The binder covers a mostly loop-built surface near the N-terminus of a pentapeptide repeat-containing protein from Bradyrhizobium, where aromatic side chains and methionines lie among acidic residues. It is a helical minibinder of 69 residues. All structures and binding effects described here, however plausible, are computed rather than measured.

Target sequence: MMFAELAGVDMTEADFYWAMFHEAVLEDAILAGCDLRGATFNDANLRRADLRGANAVSELPNWRLTCFRGADLTDARLAGARLSGATYDRRTVFPRGFKPDQAGMMPLIGKLRP

Starting binder: MKTIKDVKKELMEELKKNLTPEQLKVFEELEKRAKESGKGSLMSYIIGSIIVGDPWSVIERFAREVLAQ

Computed backbone of the complex, before any changes:
């Protein structure tokens, strides 16, 4: 029962403040309404995950940045999710038609972070 | 369908297998401090983590990075 086996788990409205989901398998997981502020999803598999209404906001300078760098959000549901200031990079895959810049997300490219 | 409650139960069973009684007391104290300070939940933090070693290293990380100033 290692913590990477979260596929399909119903975690609706759970508190994941500052949680680390690095490389986590969250395929088909239900994260709707979760508090994801400061959570990190580096290289996580979020395919078809339900993130509707989740609070994933990052605000500088006093908040830990919510991170989706390398995350796979293919077919994830993002309606109503708050993503302002959450980071992503060139490896992050978004659902078809989703525009991270319009959601207020922050791209990290190359040596963007010195 | 598995829920967050099921995951927390499984995690608690795993912690009891892998932690000493002293470490379990520290776990309980840190969870209490997290709740009192509004800095999330150690249970939730562990659930999200990928552990390459034992769960104690994740607990220590939470204390250093989330609860410490």
């Amino acid at each position: 029962m290692m913590f990477a086996e979260l596929a399909g788990v119903d975690m609706t409205e759970a508190d994941f403040y500052w949680a680390m989901f690095h490389e986590a398998v969250l395929e088909d997981a239900i994260l709707a309404g979760c508090d994801l502020r400061g959570a990190t999803f580096n290289d996580a598999n979020l395919r078809r995950a339900d993130l509707r209404g989740a609070n994933a906001v990052s605000e500088l300078p006093n908040w830990r940045l919510t991170c989706f760098r390398g995350a796979d959000l293919t077919d994830a549901r993002l309606a109503g999710a708050r993503l302002s200031g959450a980071t992503y990079d060139r490896r992050t895959v978004f659902p078809r038609g989703f525009k991270p810049d319009q959601a207020g997300m922050m791209p990290l490219i190359g040596k963007l972070r010195p | 369908m598995k829920t967050i409650k099921d995951v927390k139960k499984e995690l608690m069973e795993e912690l009891k297998k892998n932690l000493t009684p002293e470490q379990l007391k520290v776990f309980e104290e840190l969870e209490k401090r997290a709740k009192e300070s509004g800095k999330g939940s150690l249970m939730s933090y562990i659930i999200g983590s990928i552990i390459v070693g034992d769960p104690w290293s994740v607990i220590e990380r939470f204390a250093r990075e989330v609860l410490a100033q």

At the start, binder K2 and I4 form backbone hydrogen bonds with target D10, while V7 and L11 in the binder's first helix cover target F3, L6 and V9. The third helix lies across target L6, F16, M20, E23 and A24, and the fourth reaches target W18 and M20. Each mutant is made from and compared with the current lead, initially this design, and all substitutions are in the binder.

## Mutant 1

Would E10D/I47V make the binder better? Probably not; predicted binding looks unchanged.

Position 10, in the first helix, has no stable contact with either acidic side chain. In the third helix, I47 rests against target L6, and the shorter valine keeps that contact and adds target F16, while binder I50 loses target E23. These small shifts may offset each other. The starting design remains the current lead.

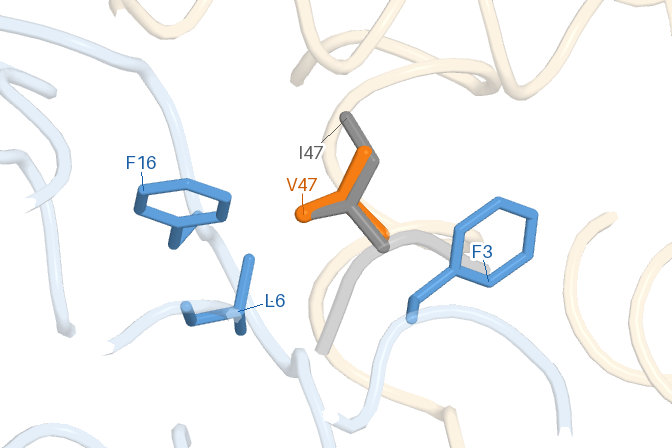
I47V beside target F3, L6 and F16, with the old side chain gray, the new one orange and target residues blue. Each close-up shows one of several predicted models, with close polar atoms joined by dashes; only those that persist from model to model count as bonds in the text.

## Mutant 2

How would K39R/S44D/I46V/I47F change the interaction with the target? It is predicted to weaken it.

In the current lead, S44 hydrogen-bonds to the backbone of target D15 and lies against target F16. Binder I47 meets target L6, loop residue K39 grazes target Y17, and I46 has no lasting contact. The mutant cannot be placed reliably. An aspartate near target D15 could be repelled, or phenylalanine could crowd position 47, but neither is tested alone.

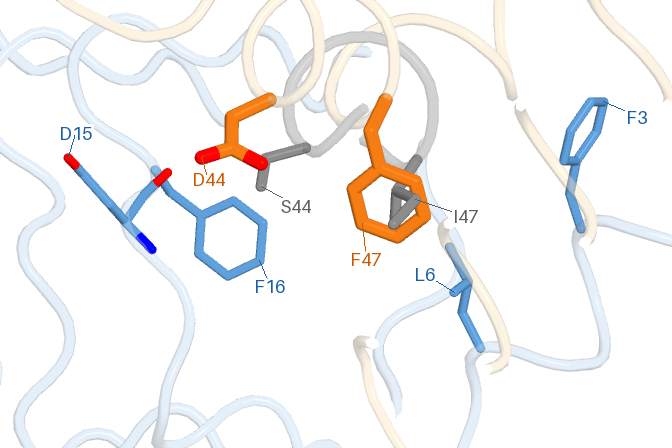
I47F and S44D with target F3, L6, D15 and F16.

## Mutant 3

Is the effect of G48K/R61K on affinity positive, negative, or null? Negative, by prediction.

G48, in the third helix, lightly brushes target M20, F21, H22 and A24, and R61, in the fourth, leans on target M20. The mutant has no dependable binding geometry. A long, charged lysine plausibly fits poorly where glycine lets the helix approach so closely, although losing the arginine may also matter.

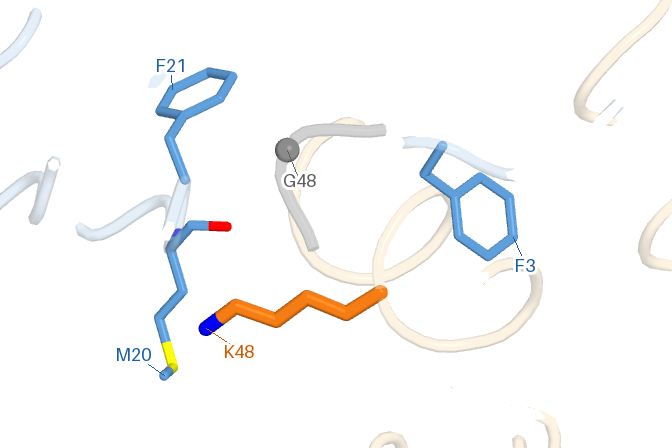
G48K laid onto the current lead's pose, with target F3, M20 and F21.

## Mutant 4

After I47F/S49T, how well is this binder expected to bind? Probably less well than before.

Both sites are in the third helix, where I47 touches target L6 and the backbone of S49 hydrogen-bonds to that of target M20. The new contacts are uncertain. Phenylalanine may be too bulky here, and threonine, whose branched side chain suits helices poorly, could disturb the backbone bond.

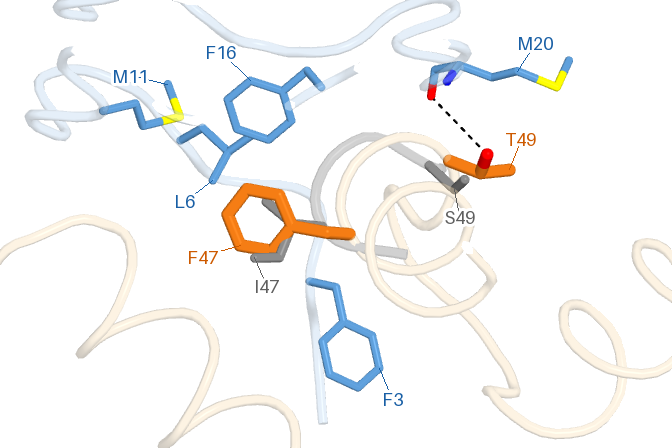
I47F and S49T among target F3, L6, M11, F16 and M20.

## Mutant 5

Is I47A/G48L expected to be affinity-enhancing or affinity-reducing? It is expected to be reducing.

No trustworthy arrangement of the complex emerges. Alanine removes much of the side chain that reaches target L6, while leucine adds bulk close to target M20 and F21. Since leucine is uncharged, this result and the one with lysine together suggest that size may be a problem at position 48.

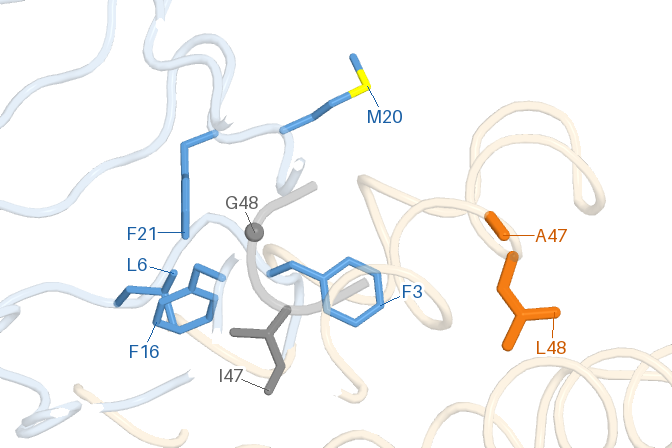
I47A and G48L overlaid on the current lead's pose, with target F3, L6, F16, M20 and F21.

## Mutant 6

Would the binder bind better or worse after D6E/I50M? Neither; it is predicted to be similar.

Position 6, in the first helix, makes no consistent contact before or after. I50, in the third, lies against target E23 and A24, whereas the flexible methionine turns to target F3, A4 and L6. Binder M1 also gains target I30, and binder K39 gains target Y17. The added contacts bring no clear benefit, and the starting design stays.

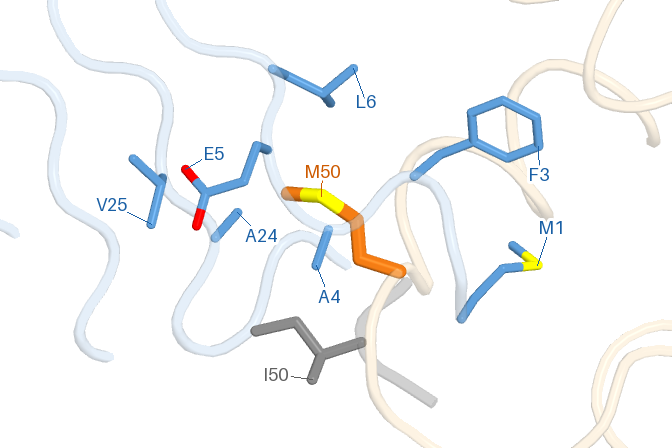
I50M with target residues including F3, A4, L6 and A24.

## Mutant 7

Would L15A/S49V/I50R/I51T make the binder better? Probably not; modelled binding looks worse.

Binder L15 has no stable contact, but the others form a continuous patch: S49 bonds to the backbone of target M20, I50 meets target E23 and A24, and loop residue I51 covers target M2 and F3. Where the mutant sits is unclear. Trading two isoleucines for charged and polar residues may cost hydrophobic packing, though no single substitution can be blamed.

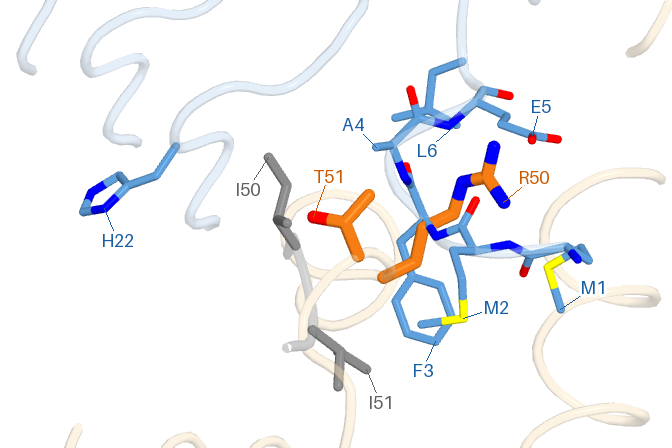
I50R and I51T laid onto the current lead's pose, near target M2, F3, A4 and H22.

## Mutant 8

How would G48A/I50A change the interaction with the target? It is predicted to strengthen it.

Where glycine only skims the surface, A48 settles against target A19 and F21. A50 gives up target E23 and A24 and just reaches target F3 and A4. Binder Y45, P55 and Q69 gain target A19, M1 and W18, respectively, while binder V7 loses target L6.

One added methyl group may fill a shallow hollow while the trimmed side chain at 50 lets the helix seat differently. The credit belongs to the pair, and this mutant becomes the current lead.

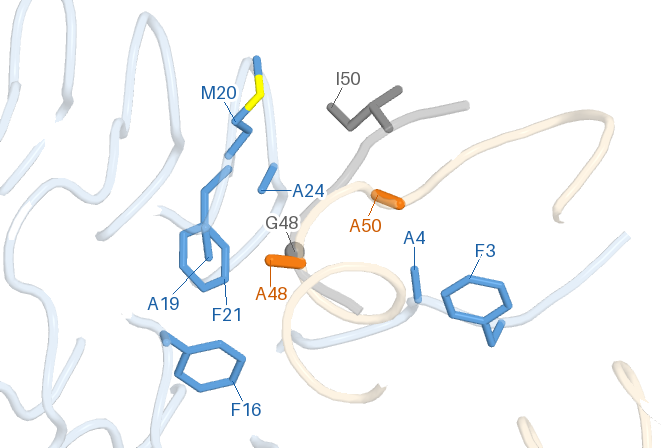
G48A and I50A with target F3, A4, F16, A19, M20, F21 and A24.

## Mutant 9

Is the effect of G38I/A48M on affinity positive, negative, or null? Strongly negative, according to the prediction.

A48 fits against target A19 and F21, and G38 lies in a binder loop without steady contact. The mutant finds no convincing placement. Methionine probably overfills the space that suits alanine, and isoleucine could also strain a loop shaped around glycine.

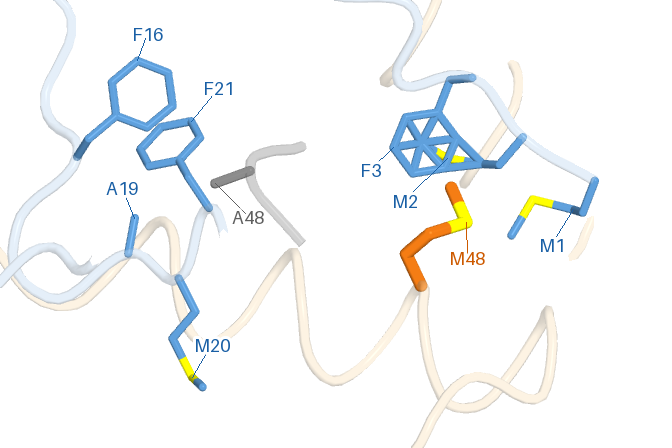
A48M overlaid on the current lead's pose, near target F3, F16, A19, M20 and F21.

## Mutant 10

After S44T/A50L/R61P, how well is this binder expected to bind? Probably far less well than before.

In the current lead, S44 bonds to the backbone of target D15 and touches target F16, A50 grazes target F3 and A4, and R61 grazes target M20. Their replacements cannot be located with confidence. Proline lacks the amide hydrogen a helix needs and may disrupt the fourth helix, while the other two substitutions add bulk to the third.

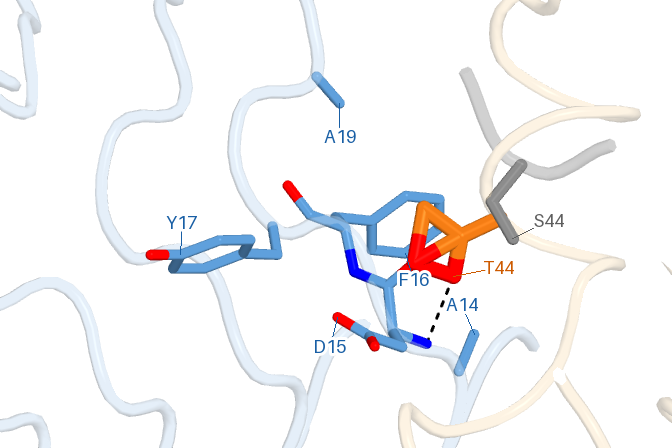
S44T with target A14, D15, F16, Y17 and A19.

## Mutant 11

Is K39N/G40D/A48Q/I51L expected to be affinity-enhancing or affinity-reducing? It is expected to be sharply reducing.

Only the old contacts are reliable enough to reason from. Glutamine would put a larger, polar group where A48 meets target A19 and F21. Binder K39 and G40 brush target Y17, and G40 also target D15, which could repel an aspartate. Binder I51 only skims target M1, M2 and F3, so leucine there seems a less likely cause.

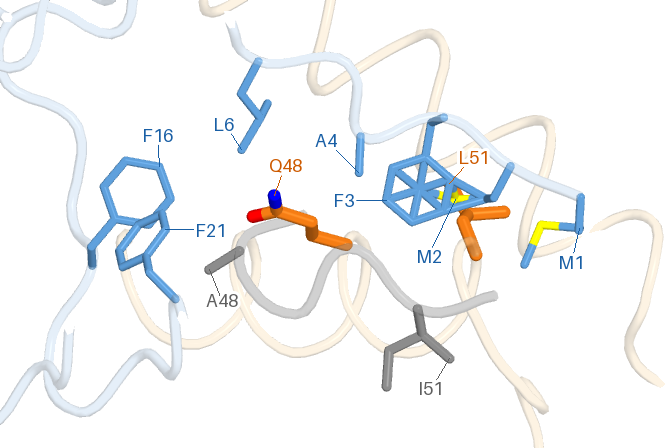
A48Q and I51L laid onto the current lead's pose, near target M1, M2, F3, F16 and F21.

## Mutant 12

Would the binder bind better or worse after V7L/E14Y? Better, by prediction.

In the first helix, L7 touches target V9 just as valine does. E14 rests on target M1, but Y14 has no stable partner. Binder K2 also loses target V9, and binder P55 loses target M1. The contacts do not explain the gain, though leucine's greater preference for helices might contribute. Both substitutions enter the current lead.

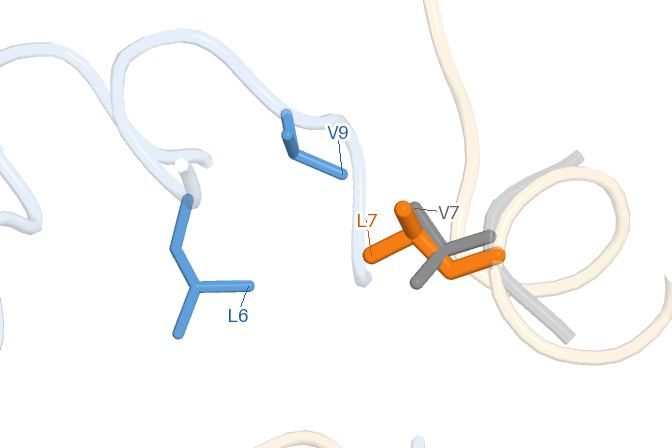
V7L beside target L6 and V9.

## Mutant 13

Would E31S/S41D/V52N/A68E make the binder better? Probably, yes; predicted binding improves.

In the binder's loops, D41 lies against target D15, which serine only grazes, and N52 trades valine's contact with target M2 for a light touch on target M20 and H22. Positions 31 and 68 have no steady contacts. Binder A50 gains packing with target F3, while S44 loses its hydrogen bond to target D15.

Bringing two aspartates together is not an obvious benefit, so the source of the gain is unclear. All four substitutions are carried forward.

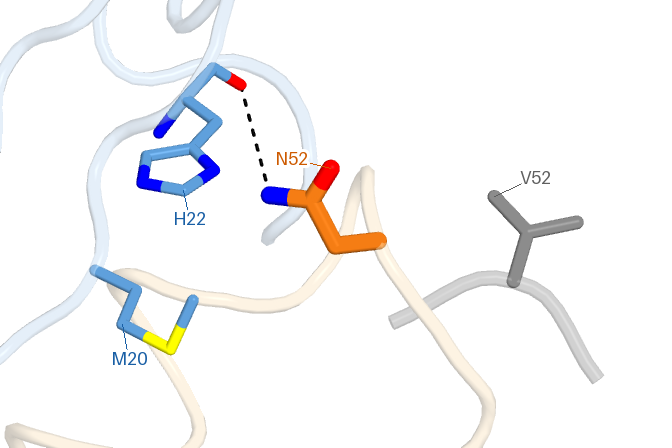
V52N with target M20 and H22, the old binder laid onto the new pose.

## Mutant 14

How would E10K/K39A/Y45F/A48D change the interaction with the target? It is predicted to weaken it greatly.

Binder A48 now nestles against target F16 and F21, Y45 against target W18 and A19, and K39 against target Y17, while E10 brushes target M2. The mutant's position is unresolved. Burying aspartate beside two aromatic rings would be costly and is a likely cause, although the other three substitutions may add to the loss.

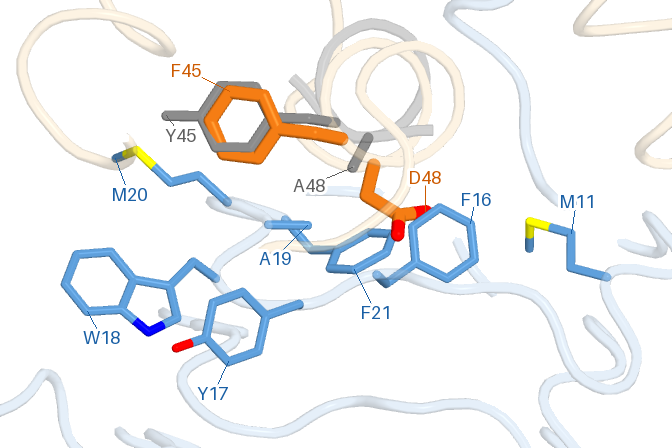
A48D and Y45F overlaid on the current lead's pose, near target F16, Y17, W18, A19 and F21.

## Mutant 15

Is the effect of Y45D/R61V/Q69E on affinity positive, negative, or null? The predicted effect is negative, and large.

Binder Y45 covers target W18 and A19, the terminal Q69 also meets target W18, and R61 lies along target M20. No reliable complex results. Shortening two large side chains probably uncovers this hydrophobic stretch, and the added negative charge may sit badly with an acidic target.

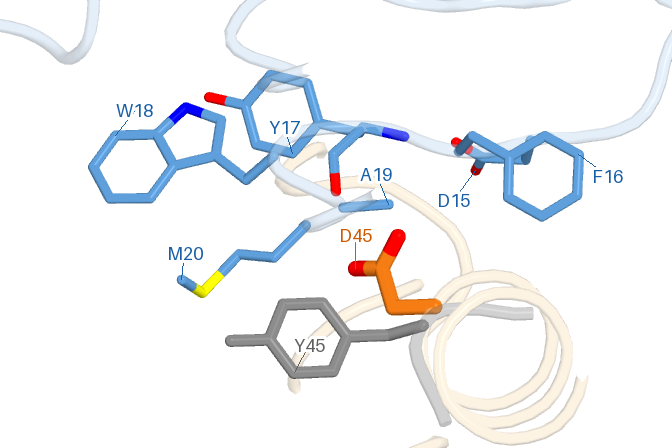
Y45D laid onto the current lead's pose, with target residues D15 through M20.

## Mutant 16

After E13K/E60Q, how well is this binder expected to bind? Probably about as well as before.

Neither position 13 in the first helix nor position 60 in the fourth holds a contact with the target, before or after. That may be why reversing one charge and removing another matters so little. The current lead is retained.

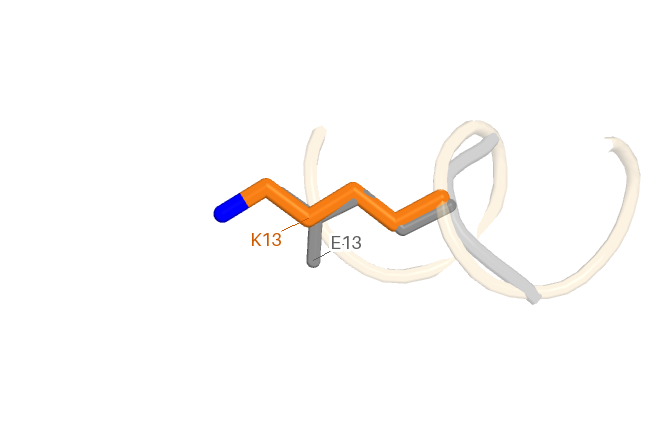
E13K, with no target residue close enough to draw.

## Mutant 17

Is S37T/M43A/A63K expected to be affinity-enhancing or affinity-reducing? It is expected to be enhancing.

The sites lie in the second, third and fourth helices, and none engages the target steadily in either form, so contacts offer no explanation. An indirect effect on the binder's fold is possible. This mutant becomes the current lead.

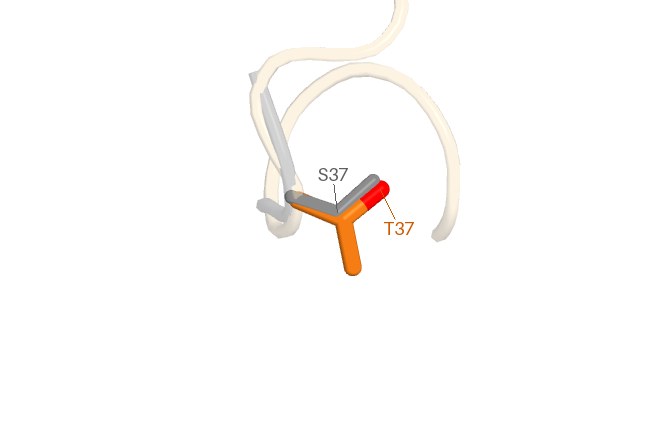
S37T, with no target residue near enough to show.

## Mutant 18

Would the binder bind better or worse after A50Y/V66W? Much worse, the prediction suggests.

Y50 touches target F3, as alanine does. In the fourth helix, V66 contacts target Y17 and W18, but tryptophan keeps only the latter, and binder Q69 loses target W18. The large rings find no new partners and may hold the surfaces apart. Neither substitution is kept.

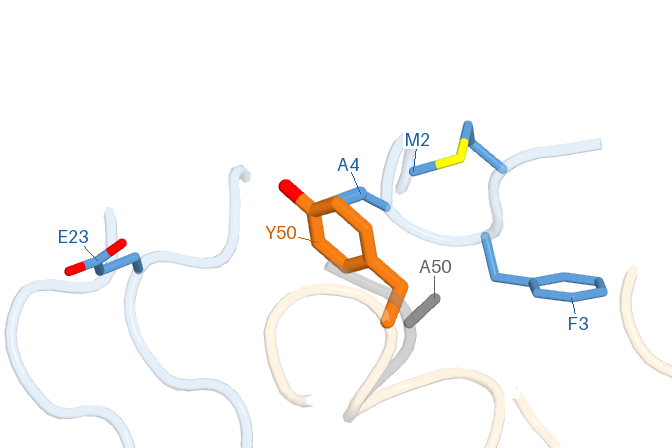
A50Y with target M2, F3, A4 and E23.

## Mutant 19

Would G53E/V58A make the binder better? Probably, yes; modelled binding is stronger.

Neither loop position 53 nor fourth-helix position 58 has a stable contact before or after. Elsewhere, binder E10 now lies against target M2 and hydrogen-bonds to the backbone of target F3, and binder Y14 reaches target M1, while Q69 loses target W18. The substitutions may act indirectly by shifting the first helix toward the target's N-terminus. Both are kept.

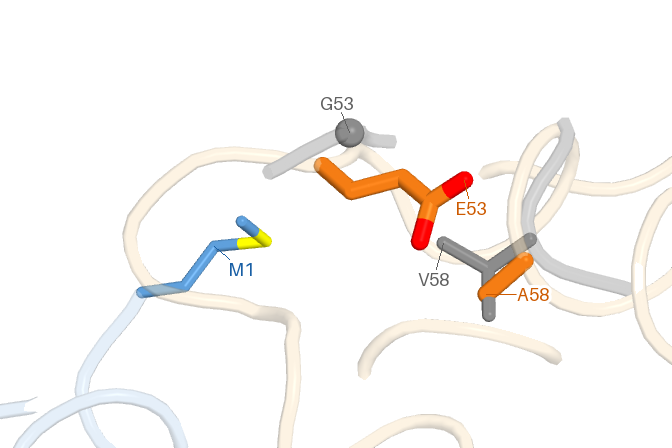
G53E and V58A with target M1.

## What the target wants

Mutant 19 is the best design overall, predicted to bind far better than the start and with a confidently modelled interface.

Final binder: MKTIKDLKKELMEYLKKNLTPEQLKVFEELSKRAKETGKGDLASYIIASAINEDPWSAIERFKREVLEQ

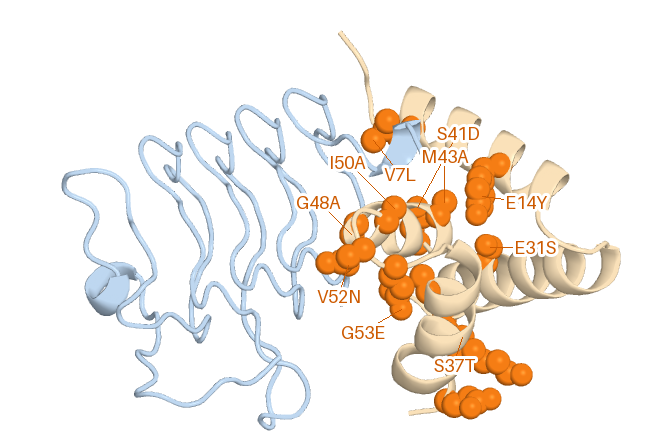
The whole final complex, with the target pale blue, the binder pale orange and side chains that differ from the start as orange spheres.

The predictions favor a third helix that lies close against the target's aromatic residues. Alanine suits binder position 48, against target F16 and F21, together with alanine at 50, against target F3 and A4. Around them, binder S44 meets target F16, the aromatic Y45 covers target W18 and A19, and S49 and N52 hydrogen-bond to the target backbone at M20 and H22.

On one flank, the favored design keeps backbone bonds from K2 and I4 to target D10. Its hydrophobic I4, L7, L11 and Y14 cover target M1, F3, V9, M11 and A14, and its E10 bonds to the backbone of target F3. On the other, binder V66 meets target W18, the long R61 lies on target M20 despite the like charge of target R64 nearby, and binder E65 forms a salt bridge with that target arginine.

The predictions disfavor every mutant with a residue larger than alanine at 48, whether hydrophobic, polar or charged. They also argue against phenylalanine at 47, large aromatics at 50 and 66 together, and replacing S44, Y45, S49, I51 or R61, although each of these comes with other substitutions. Positions without direct contacts remain worth varying, since some predicted gains come from those alone.